# Variants of a minibinder against B1L550

The starting design is an 89-residue minibinder that rests its first helix and fourth strand against the protein with UniProt accession B1L550.

Starting design: SEFTVEAEINGVRIRIEVTVNGREIKITVTIEKDGVHIRLHYLISDPEKLAKYLEEIERIIKVWGVDPEEVKRLIEEVRRLIEEILERL

Target: MRLPEELLERARDIHSEAPSHRIKLDRVGSFGLKVPVEFKGFLLLAEADVWVSLPEGRRGVDLSRQVEAIYELSNPPKDPFSLCREAAISLLEKLNYADSSGVSIRFDAPLQDGESLKYYGVEISSIASDEIINKIRVEILGMTACPCTAELIRAYKSSEIAATHTQRSLGILEVSTKAEHPDPDKLASIIERAMSSPLRTYTKRPDEGGLVIRSLSNARLAEDVVREMIHLFLEEFGHLPEDTHILAAVRSMESVHMHDIYAERSFSLDEIRKEISSH

A model of the two together, with the target as the first chain:
């Protein structure tokens, strides 16, 4: 059913009214939008959130204009990083009563794994006001081996036989910067290199044995995985602005425990450099 | 090496500041209309991606409803100057 056009002229514009309670809102938006993106030659289905700030004098947000902002830019499909930044700026232009806007885009990124693919989680965002702040979170699974159990077995047998439990661990890097988003593949590589061994889509028996031996040779505490992630991050991305903020974390799904182990460090580049140089 | 290109297109002021240090390219874009500012920062460590980022900057400036041909000429001037600097390295 289509309503008569003349009703638009007679109806109140509810969104432009003042609210009963003059309280500003930080994020008013549309969440869970499906958008196509093109990443490394792949057409991927991503999930997007869009929002703006709302001043205390305005009752509502024009939600259709929010959705329009990102959908106009997503056809034809394009690079998700450009889409994210461009949509954040378009929101400020289209919704000029807002002091800030934001866009988040989530997708699973393909990564070559021998002759097959594996995937890792990527969430990017751009927050626009008088500057734009770009954030990226990368999550990828790897394999870890417990050094404490390895040492106990070595001490018990007085031998060179290495044995310990291995488990999947989720590595996390988040980067917030005024510069463009860091390359997600490089962040994923940093996480995998910090682990005891990468996880593979599949392995044949000789290759599987090699992964286990590698992980036993690189047994690391979750704490030391985080430290190694930070070390490798600084080697690759130490050139980013000094106020760049990083979170590095590991969640280990320990095979011999009913619970997970978690380690985390957040820092800015200038903060961590001062910390390291004081030693 | 560094340079600045400024333009005013349809009441929108655009300032593009570029620093080239070795193979690293820093671009700061300031867009101003009616007292409202936005500042974009690009740190390009792979010069092969230069065209991609300049195309994005062009699209972002066009969001402000300015003459697309003048924006295109502005971006082409910036690209030309960056490429001249890179050629000397």
């Amino acid at each position: 059913m289509r309503l008569p056009e003349e009703l638009l002229e007679r109806a109140r514009d509810i969104h432009s009214e003042a609210p009963s309670h003059r309280i500003k809102l930080d994020r008013v938006g549309s969440f869970g939008l499906k958008v196509p993106v093109e990443f490394k030659g792949f057409l991927l289905l991503a999930e997007a959130d869009v929002w703006v700030s709302l001043p205390e004098g305005r009752r509502g947000v024009d939600l259709s204009r929010q959705v329009e902002a990102i959908y106009e830019l997503s056809n034809p499909p394009k690079d998700p990083f450009s889409l994210c930044r461009e949509a954040a700026i378009s929101l400020l232009e289209k919704l000029n009563y807002a002091d800030s806007s934001g866009v988040s885009i989530r997708f699973d990124a393909p990564l070559q794994d021998g002759e097959s693919l594996k995937y890792y989680g990527v969430e990017i965002s751009s927050i626009a006001s008088d500057e734009i702040i770009n954030k990226i979170r990368v999550e990828i699974l790897g394999m870890t081996a417990c050094p404490c159990t390895a040492e106990l077995i070595r001490a018990y047998k007085s031998s060179e036989i290495a044995a310990t439990h291995t488990q999947r661990s989720l590595g996390i890097l988040e980067v917030s910067t005024k510069a463009e988003h860091p390359d997600p593949d490089k962040l994923a590589s940093i996480i995998e290199r910090a682990m005891s061994s990468p996880l593979r889509t599949y392995t044949k028996r000789p290759d599987e044995g090699g992964l286990v031996i590698r992980s036993l040779s690189n047994a690391r505490l979750a704490e030391d995985v985080v430290r190694e992630m930070i070390h490798l991050f600084l080697e690759e991305f130490g050139h980013l602005p000094e106020d760049t903020h990083i979170l590095a974390a590991v969640r280990s799904m320990e095979s011999v425990h009913m619970h997970d182990i978690y380690a985390e460090r957040s820092f800015s580049l200038d903060e961590i450099r001062k910390e390291i140089s004081s030693h | 090496s560094e340079f600045t290109v400024e333009a005013e297109i349809n009441g929108v002021r655009i300032r593009i500041e570029v620093t080239v240090n070795g193979r690293e390219i820093k671009i700061t874009v300031t867009i101003e209309k009616d007292g409202v500012h936005i500042r974009l920062h690009y740190l390009i460590s792979d010069p092969e991606k230069l065209a991609k980022y300049l195309e994005e900057i062009e699209r972002i400036i066009k969001v402000w409803g300015v003459d697309p041909e003048e924006v295109k000429r502005l971006i082409e001037e910036v690209r030309r100057l960056i490429e001249e600097i890179l050629e000397r390295l």

The binder's helix lies along a helical stretch of the target from S82 to E93. Its strand runs past target residues D130 to I132 and reaches loops around E180 and H239. All structures and binding effects here are computed, not measured, and may be mistaken.

Each mutant is made from and compared with the parent, the best design so far.

## 1. E56D

Binder E56, in the helix, hydrogen-bonds to target S82 and forms a salt bridge with R85, while lying near the like-charged E86. What does shortening it with E56D do?

The predicted effect is negative, and the mutant cannot be placed reliably on the target. Aspartate keeps the charge, so glutamate's longer reach probably matters.

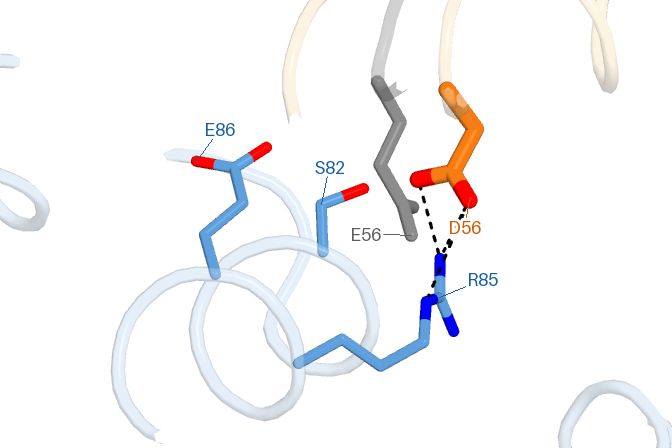
E56D beside target S82, R85 and E86, with the old side chain gray, the new one orange and target residues blue. Throughout, dashed lines are the polar contacts of just the one model drawn; some don't hold up in repeat predictions, and the text doesn't count them.

## 2. V36K

Binder V36, on the fourth strand, has no consistent partner on the target. How does V36K fare?

It has a large positive predicted effect, and this mutant becomes the parent. K36 hydrogen-bonds to the backbone of target N96, suggesting that a long side chain ending in an amine can anchor a loop beyond valine's reach.

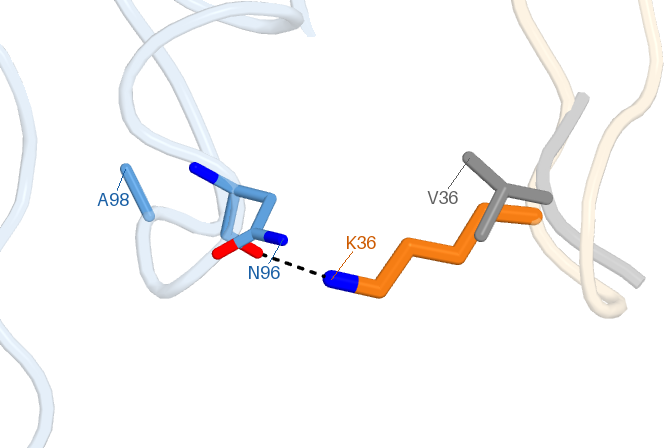
V36K with target N96 and A98.

## 3. R39D

On the same strand, binder R39 pairs its backbone with target D130 and I132 and forms a salt bridge with E131. What happens when R39D reverses the charge?

The effect is predicted to be negative. The backbone pairing survives, but the salt bridge disappears, as does the bond from binder K36 to target N96. An acid probably sits poorly beside the target's acidic D130 and E131.

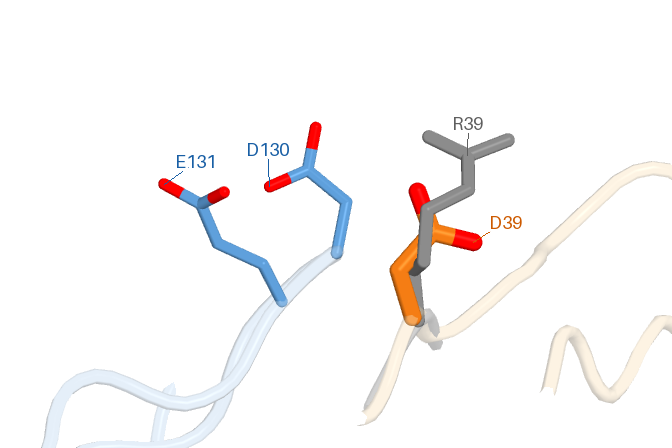
R39D with target D130 and E131.

## 4. W64S

Binder W64, in the helix, rests against target I89 and E93. Does removing its rings with W64S matter?

The predicted effect is about neutral, and the parent stays. S64 only grazes target E93, while salt bridges are both gained and lost elsewhere. These shifts may offset the lost packing, or tryptophan may contribute little overall.

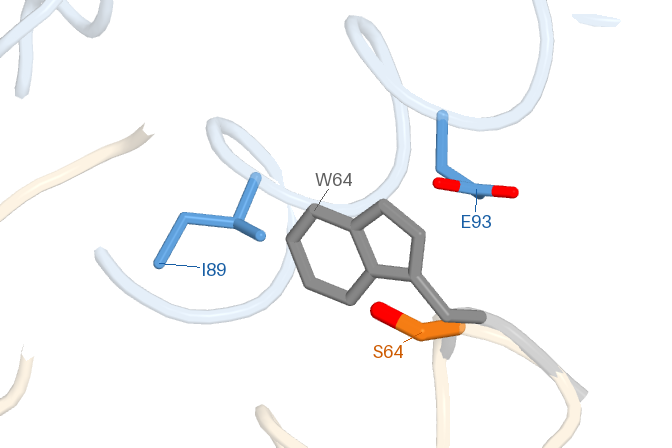
W64S with target I89 and E93.

## 5. W64F

What if W64F instead offers a single ring where tryptophan meets target I89 and E93?

Here the predicted effect is positive, and the edit is kept. F64 touches the same residues, and binder K33 gains a salt bridge with target E93. The smaller ring may preserve packing while leaving room for that pairing, which also appeared with serine.

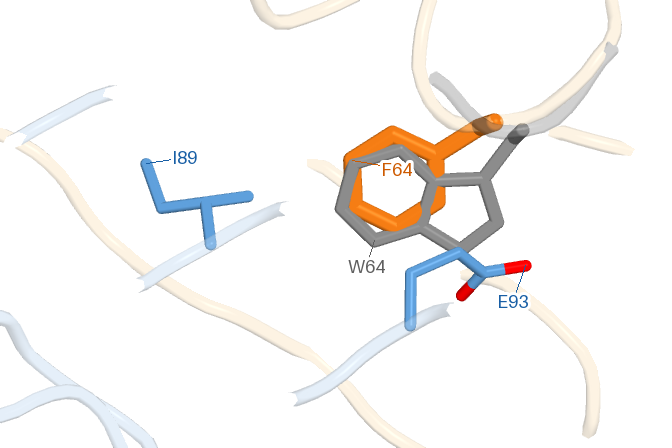
W64F with target I89 and E93.

## 6. E56Q

Binder E56 still sits among target S82, R85 and E86. What comes of E56Q, which keeps its length but removes its charge?

The predicted effect is strongly negative. Q56 hydrogen-bonds to target S82 and R85 but cannot form the salt bridge. Together with E56D, this suggests that the site needs both charge and reach, despite the neighboring acid.

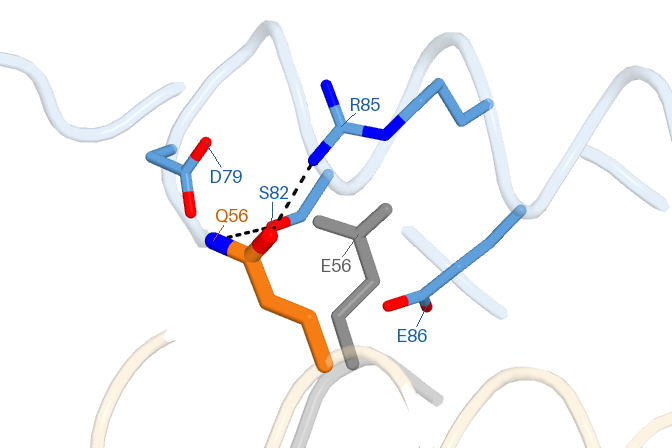
E56Q with target D79, S82, R85 and E86.

## 7. H41L

Binder H41, on the fourth strand, leans on target K178 and pairs its backbone with E180. How does the greasier side chain of H41L do?

A slightly positive predicted effect makes this the new parent. L41 keeps both contacts and adds target A179. Leucine plausibly suits the nonpolar surface formed by that alanine and the lysine's stem.

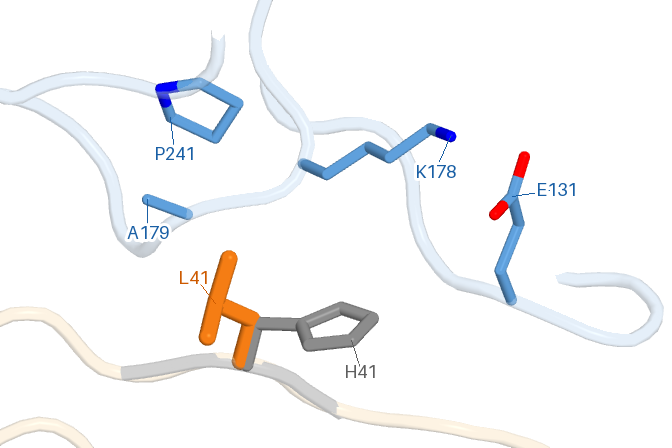
H41L with target E131, K178, A179 and P241.

## 8. L41V/K49Y/K52Y

Binder L41 lies against target K178 and A179. In the helix, K49 brushes target D183 and K52 forms a salt bridge with target D79. What does L41V/K49Y/K52Y change?

Overall the predicted effect is neutral, so the edits are dropped. V41 scarcely reaches its loop and Y49 has no stable contact, but Y52 rests on target D79 and hydrogen-bonds to it. Gains and losses may cancel.

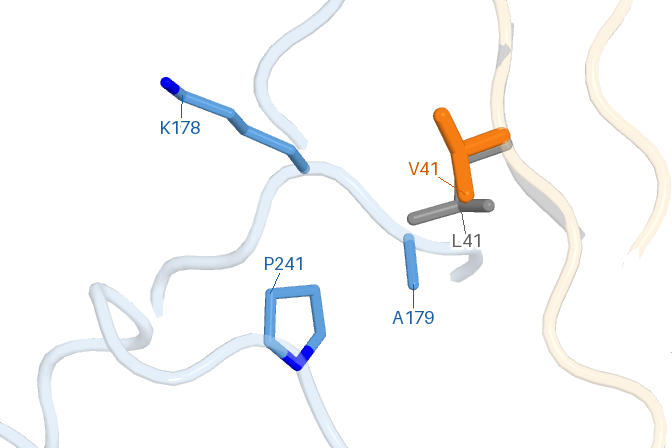
L41V with target K178, A179 and P241.

## 9. K33R/K36H/V63N/F64N

Binder K33, on the third strand, pairs with target E93, and K36 bonds to target N96. Binder V63 and F64 together cover target I89, S90 and E93. What follows from K33R/K36H/V63N/F64N?

The result is a large negative predicted effect. The binder adopts a different pose, with H36 against target H239, R33 unpartnered and both asparagines hardly engaged. Losing nonpolar packing and both lysines may dislodge it, though no single edit can be blamed.

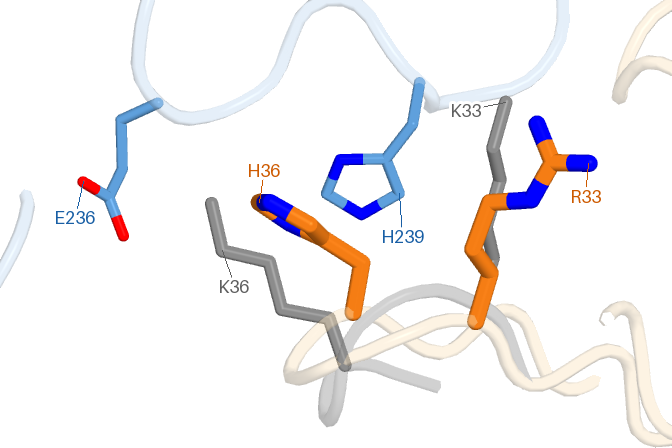
K36H and K33R with target E236 and H239, the parent overlaid on the mutant's pose.

## 10. H37N/L41V/Y53E

Binder H37 sits against target D130, L41 against target K178 and A179, and the helix's Y53 against target E180. Where does H37N/L41V/Y53E lead?

Its predicted effect is negative. N37 and V41 make only faint contact, and E53 brings a like charge near target E180. Repulsion and looser packing could both contribute.

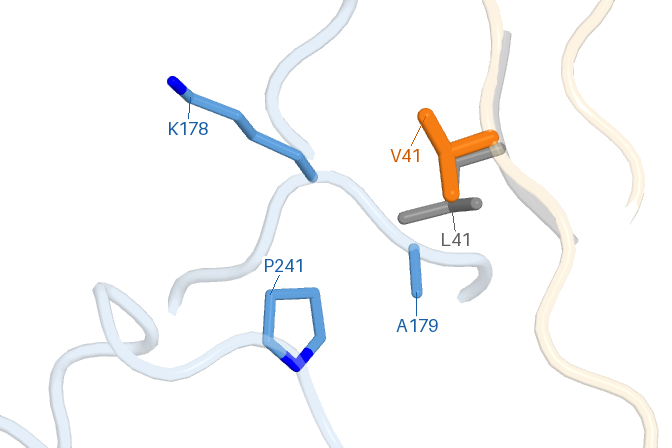
The L41V edit beside target K178, A179 and P241.

## 11. H37R/L40F/L43V/V63L

Along the binder's strand, H37 meets target D130, L40 meets target I89 and I132, and L43 meets target A179 and H239 to P241. Binder V63 touches target S90 and E93. How does H37R/L40F/L43V/V63L compare?

The predicted effect is slightly positive, and all four edits carry forward. F40 keeps leucine's partners, V43 and L63 keep only some of theirs, and R37 makes marginal contact. The ring may fill its space better, but the contacts do not explain the gain or single out an edit.

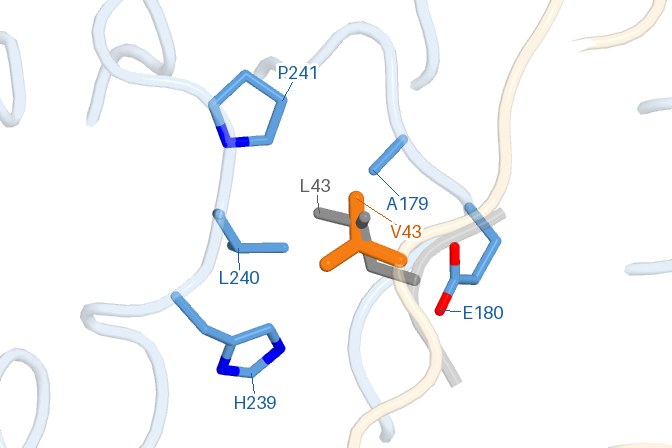
L43V with target A179, E180, H239, L240 and P241.

## 12. K33W/I38N/E56Y/F64R

Binder K33 and E56 form salt bridges with target E93 and R85, respectively, while binder I38 and F64 press on target I89. What does K33W/I38N/E56Y/F64R do?

The effect on predicted binding is strongly negative, and no dependable pose emerges. Removing those bridges while putting polar groups beside target I89 is a likely cause.

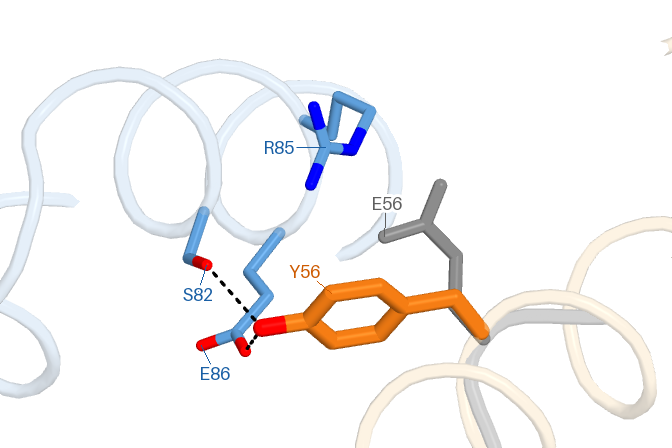
E56Y with target S82, R85 and E86, the parent overlaid on the mutant's pose.

## 13. R39Y/L41F/Y53N

Binder R39 pairs its backbone with target D130, L41 touches target K178 and A179, and Y53 touches target E180. What happens with R39Y/L41F/Y53N?

This mutant has a large negative predicted effect, and its placement is uncertain. New rings may crowd the strand while the helix loses tyrosine's packing, but these contributions cannot be separated.

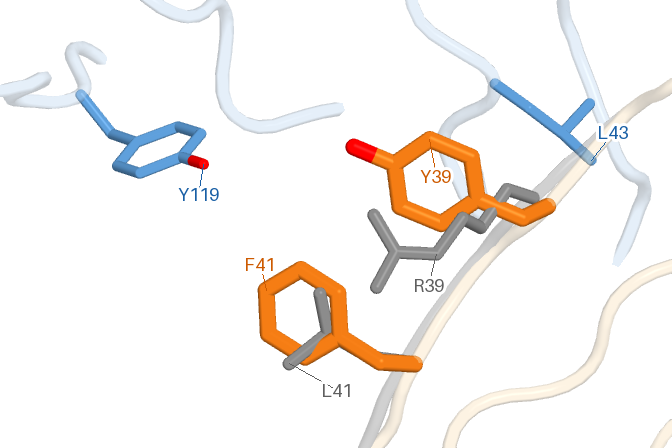
L41F and R39Y with target L43 and Y119, the parent overlaid on the mutant's pose.

## 14. Y53K

Binder Y53 lies against the target's acidic E180. What if Y53K supplies the opposite charge?

The predicted effect is negative, so the parent stays. K53 forms a salt bridge with target E180 but also approaches the like-charged R85. Binder K49 and K52 lose their salt bridges, and V43 loses its backbone hydrogen bond. Between opposite target charges, a neutral ring seems to fit better than a charged side chain.

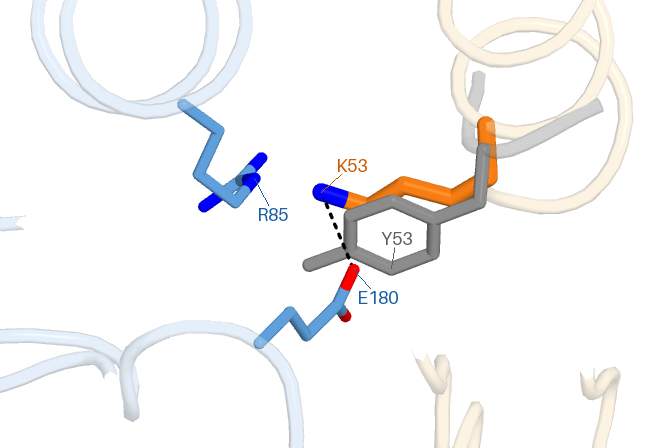
Y53K with target R85 and E180.

## What the target wants

The best design is mutant 11, which carries V36K/H37R/L40F/H41L/L43V/V63L/W64F and has a large positive predicted effect relative to the start.

Final design: SEFTVEAEINGVRIRIEVTVNGREIKITVTIEKDGKRIRFLYVISDPEKLAKYLEEIERIIKLFGVDPEEVKRLIEEVRRLIEEILERL

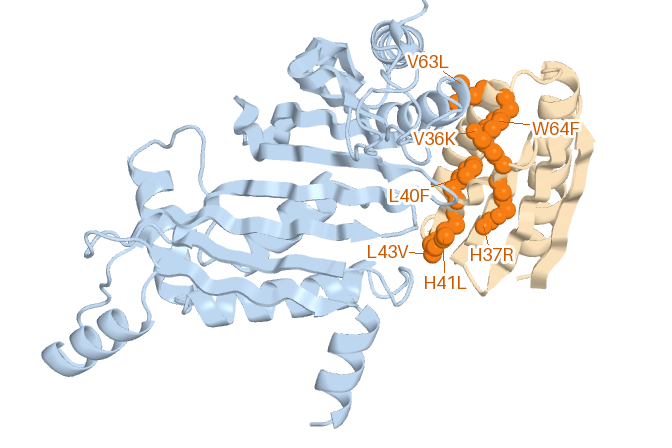
The final complex, with the target pale blue, the binder pale orange and side chains that differ from the start as orange spheres.

The predictions favor a nonpolar center, with binder I38, F40, I60 and F64 around target I89, and phenylalanine preferred to tryptophan or serine at 64. The strand holds on through backbone hydrogen bonds at binder 39 and 43, with leucine slightly preferred to histidine at 41.

Around that center, they favor well-placed charges: glutamate at binder 56 for target S82 and R85, and lysine at 36 for the backbone of target N96. Binder lysines 33, 49 and 52 add modelled salt bridges, though none was edited alone.

They disfavor shortening or neutralizing binder E56, putting an acid at 39, trading Y53 for a charge, and making several central contacts polar at once.